User: What surface of the minor tail protein does this 81-residue minibinder cover?

Target sequence: MNFNSYTVTVDFEGLELPLPNNYRYITRDSNGFIQGWRNKPTDTEFGMSGGEELPITFGHQSSNEELKTVIRKYRRRGNTGLIAITGAVE

Starting binder: NKYVHLVNLLQKLLFLVEQDAPPKSSNIILKRIRKIVKKKGLDPKIYAILKKVFAGGSKKQNLKAARKLLKKYRKELMAHQ

Model: It covers a patch of strands and neighboring loops. The target's strands present Asp29, Phe33, Gln35 and His60, and its loops add Phe46, Glu52 and Leu54. The binder meets them mainly with its first two helices. All structures and outcomes here are computed predictions rather than measurements, so real binding may differ.

User: Taking the start as the current lead, what does the replacement A48D do?

Model: It is predicted to be tolerated, with no gain. Neither alanine nor aspartate at this spot in helix 3 keeps a lasting contact with the target, and the current lead stays.

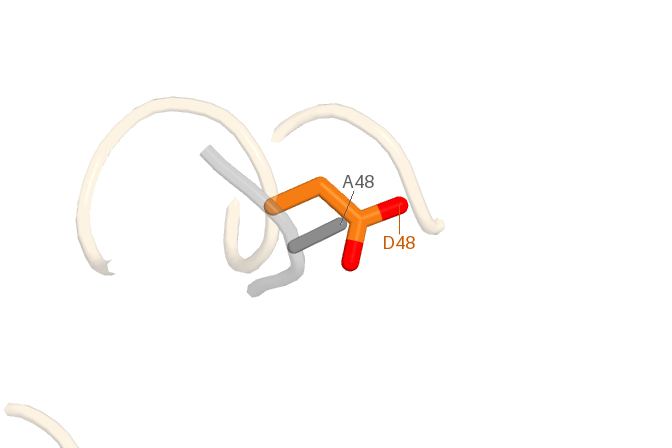
A48D, with the old side chain gray and the new one orange; target residues, blue in close-ups, are too distant to appear here. These views use one predicted model apiece and draw its polar contacts as dashes; the text follows the consensus of the predictions, so the two can differ.

User: What about S25Q, in helix 2?

Model: Predicted affinity is about the same. The binder's Ser25 only grazes target His60, while glutamine hydrogen bonds to it and to the backbone of target Ser63. Those bonds may merely repay the cost of displacing water.

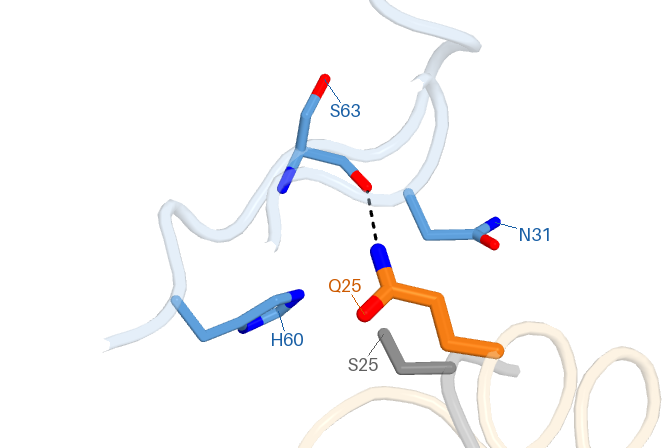
S25Q beside target Asn31, His60 and Ser63.

User: And H5F, in helix 1?

Model: This variant matches the current lead in silico. Either ring rests against target Phe46 and Ser49, and an added contact between binder Lys35 and target Glu45 brings no evident benefit.

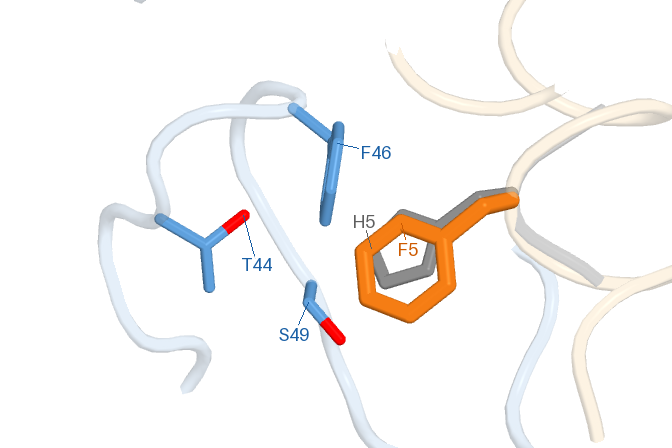
H5F with target Thr44, Phe46 and Ser49.

User: How does N1H fare?

Model: Predicted affinity holds steady. The binder's first residue, in a loop, hydrogen bonds to target Glu52 through its backbone in both cases. Histidine also leans on that glutamate, but is not kept.

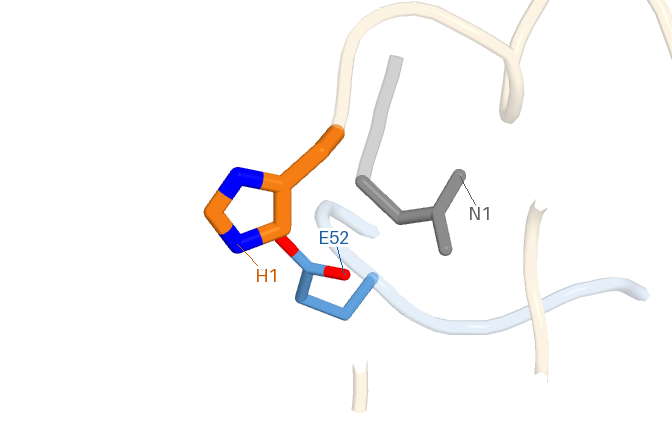
N1H next to target Glu52.

User: What happens with S25F?

Model: Predicted affinity rises sharply, and this variant becomes the current lead. Where serine hardly reaches the target, phenylalanine lies against its His60 and Ser62. Binder Gln19 also gains a hydrogen bond to the backbone of that histidine. A broad ring probably covers this surface in a way that serine and glutamine cannot.

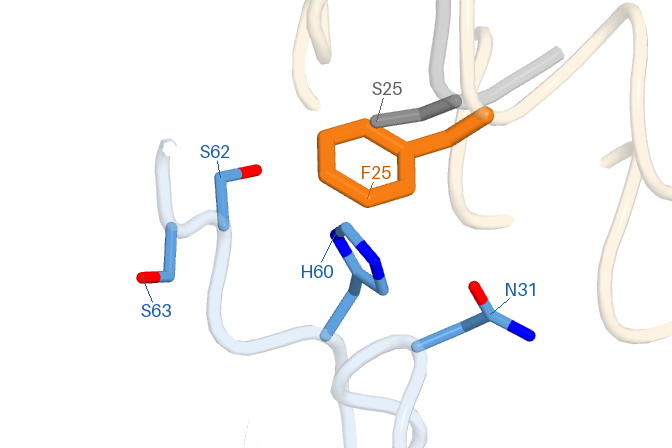
S25F among target Asn31, His60, Ser62 and Ser63.

User: With that carried forward, what does L16K do?

Model: It is predicted to be very damaging. Leu16, in binder helix 1, nestles against target Phe33 and His60. Lysine keeps the Phe33 contact but trades His60 for target Asn31, hydrogen bonding to its backbone. Binder Phe15 also loses touch with target Thr57, Phe58 and Gly59. Placing a charge at a hydrophobic contact likely costs more than the new hydrogen bonds, here and elsewhere, return.

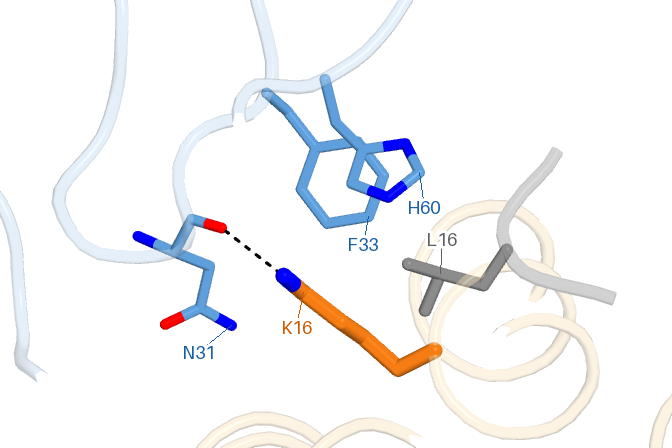
L16K with target Asn31, Phe33 and His60.

User: And K24N, in helix 2?

Model: Predicted affinity is lower. Binder Lys24 just brushes target Ser63 and Asn64, and asparagine has no stable partner. The salt bridge from binder Lys39 to target Glu45 also disappears, though the local contacts do little to explain the result.

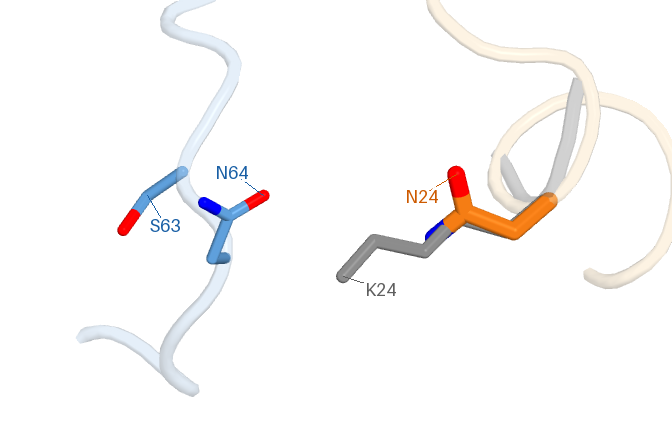
K24N near target Ser63 and Asn64.

User: What does L77Y do in helix 4?

Model: It is expected to help, and it joins the current lead. Leucine only skims target Leu54, whereas tyrosine rests on it and hydrogen bonds to the backbone of target Glu52. Binder Val4 now reaches Leu54 too. A longer side chain with a ring and a hydroxyl seems to suit this partly nonpolar, partly polar loop.

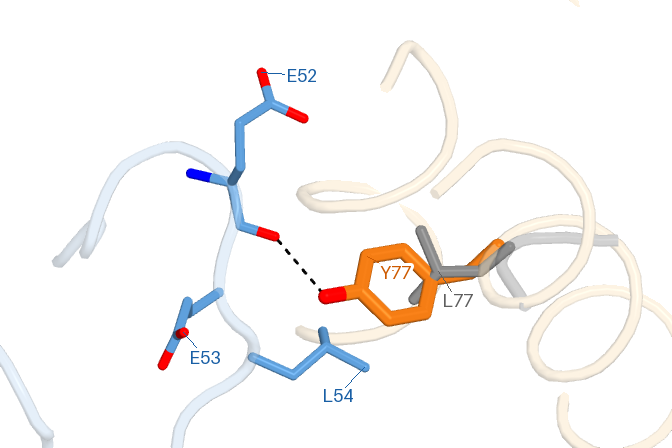
L77Y alongside target Glu52, Glu53 and Leu54.

User: How about L9N, in helix 1?

Model: The variant underperforms in silico. Leucine makes marginal contact with target Phe46, and asparagine hydrogen bonds to that residue's backbone. Among other shifts, binder Gln19 loses its bond to the backbone of target His60. Asparagine favors helices less than leucine does, so it may unsettle how helix 1 sits.

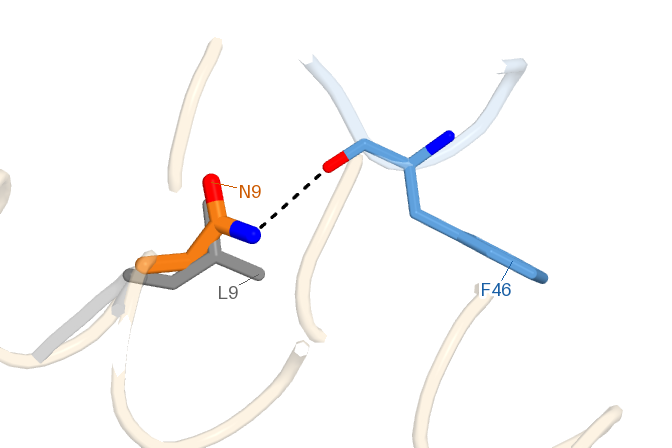
L9N beside target Phe46.

User: And L69M?

Model: Predicted affinity is essentially unchanged. This helix 4 position has no persistent contact with the target as either residue, and leucine stays.

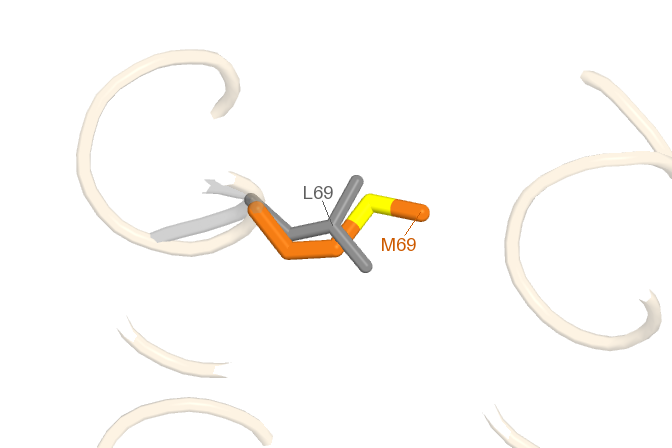
L69M, with no target residue near enough to draw.

User: What comes of F25M?

Model: Predicted affinity falls steeply. Methionine still touches target His60 but exchanges target Ser62 for Asn31, and binder Gln19 loses its bond to the His60 backbone. Hydrophobicity alone appears insufficient, perhaps because a flexible chain cannot reproduce the flat face of a ring.

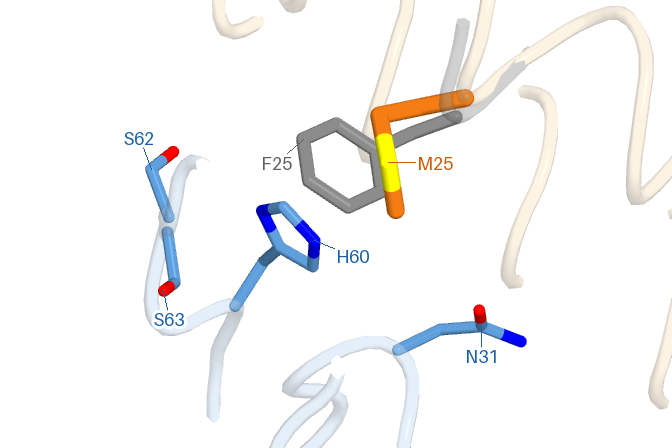
F25M among target Asn31, His60, Ser62 and Ser63.

User: And F25Y, at the same position?

Model: It is predicted to be tolerated, level with the current lead. Tyrosine preserves the contacts with target His60 and Ser62, adds Asn31, and hydrogen bonds to the Ser63 backbone. This suggests that the aromatic ring is what counts, since the Ser63 bond brings no gain with glutamine either. Phenylalanine stays.

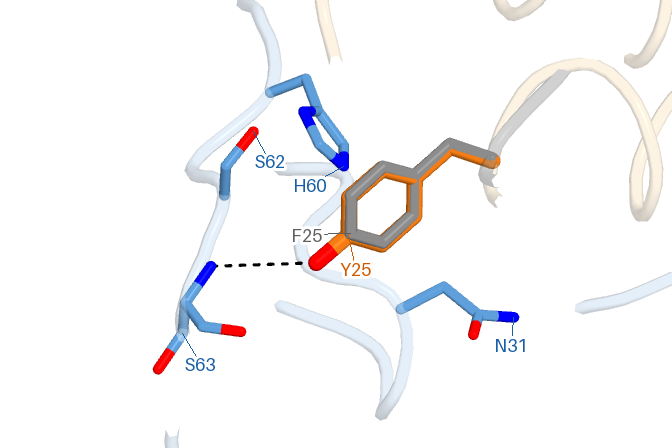
F25Y with target Asn31, His60, Ser62 and Ser63.

User: What does V4A do, early in helix 1?

Model: It is expected to hurt badly. Valine spans target Glu52 and Leu54, while alanine reaches only Glu52. The shorter side chain probably leaves a gap in the hydrophobic cluster that binder Val4, Val7 and Tyr77 form around target Leu54.

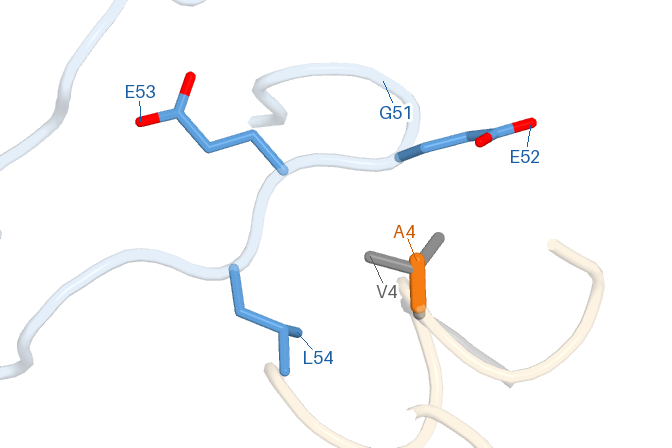
V4A beside target Gly51, Glu52, Glu53 and Leu54.

User: How does F15T compare, farther along that helix?

Model: It outperforms the current lead in silico and is carried forward. Phenylalanine lies across target Thr57, Phe58 and Gly59, and threonine keeps Thr57 and Gly59. A smaller residue may let the helix settle more comfortably on the strand, although the contacts alone do not account for the gain.

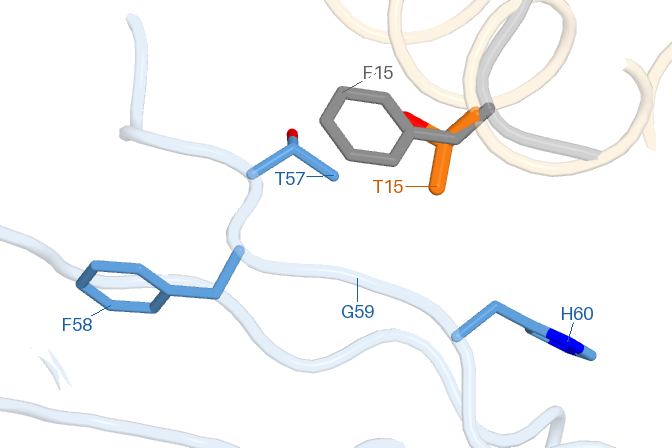
F15T with target Thr57, Phe58, Gly59 and His60.

User: And K12W, also in helix 1?

Model: Predicted affinity is far lower. Lysine forms a salt bridge with target Asp29 while lying against Phe33. Tryptophan touches target Phe33, Gln35, Thr57 and Gly59 but cannot pair with the charge. Despite gains elsewhere, binder Thr15 loses its strand contacts, and binder Asn8 loses a hydrogen bond to the backbone of target Met48. The missing salt bridge and crowding are both plausible causes.

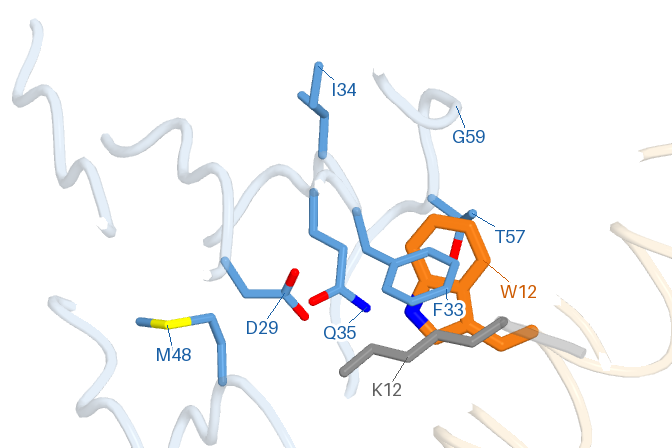
K12W amid target Asp29, Phe33, Gln35, Met48, Thr57 and Gly59.

User: What about R32M, in helix 2?

Model: Predicted affinity hardly moves, so arginine stays. Both side chains lean on target Phe46, which suggests that this contact depends more on a long side chain than on charge. A new contact between binder Ile28 and target Asn31 makes no apparent difference.

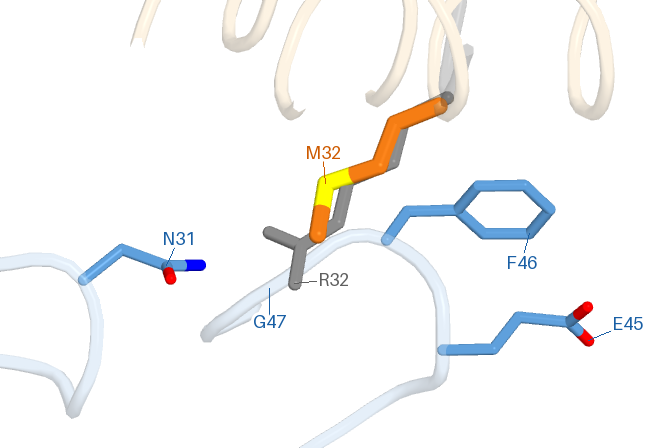
R32M near target Asn31, Glu45, Phe46 and Gly47.

User: Which design is best overall?

Model: The variant combining S25F, L77Y and F15T. Its predicted affinity is far higher than that of the start, and its interface is modelled with confidence.

Final binder: NKYVHLVNLLQKLLTLVEQDAPPKFSNIILKRIRKIVKKKGLDPKIYAILKKVFAGGSKKQNLKAARKLLKKYRKEYMAHQ

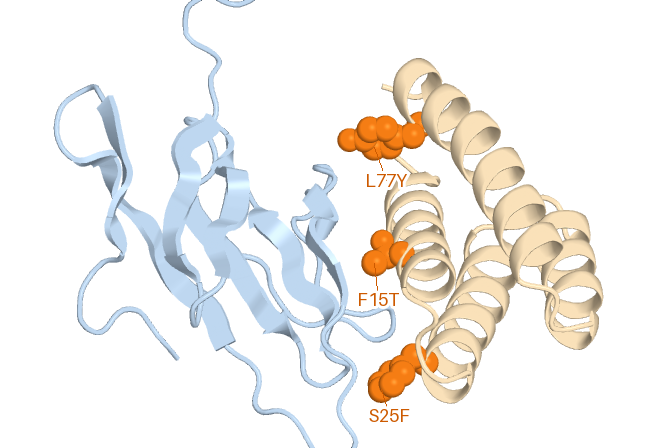
The final complex, with the target pale blue, the binder pale orange and side chains that differ from the start as orange spheres.

User: So what does this target want from a binder?

Model: The predictions favor an aromatic ring at binder position 25, against target His60 and Ser62. Along helix 1 they favor Lys12 paired with target Asp29, nonpolar Leu16 on target Phe33 and His60, and compact Thr15 over target Thr57 and Gly59. Around target Leu54 they prefer binder Val4 and Tyr77, the latter also bonding to the loop backbone. Binder Asn8 and Gln19 supply hydrogen bonds, while His5, Arg32, Ile36 and Lys39 surround target Phe46, with some latitude at positions 5 and 32.

The predictions disfavor lysine at binder position 16, tryptophan at 12, alanine at 4, methionine at 25, and asparagine at 9 or 24. An extra hydrogen bond does not reliably raise predicted affinity, and a side chain whose shape fits the surface appears to matter more.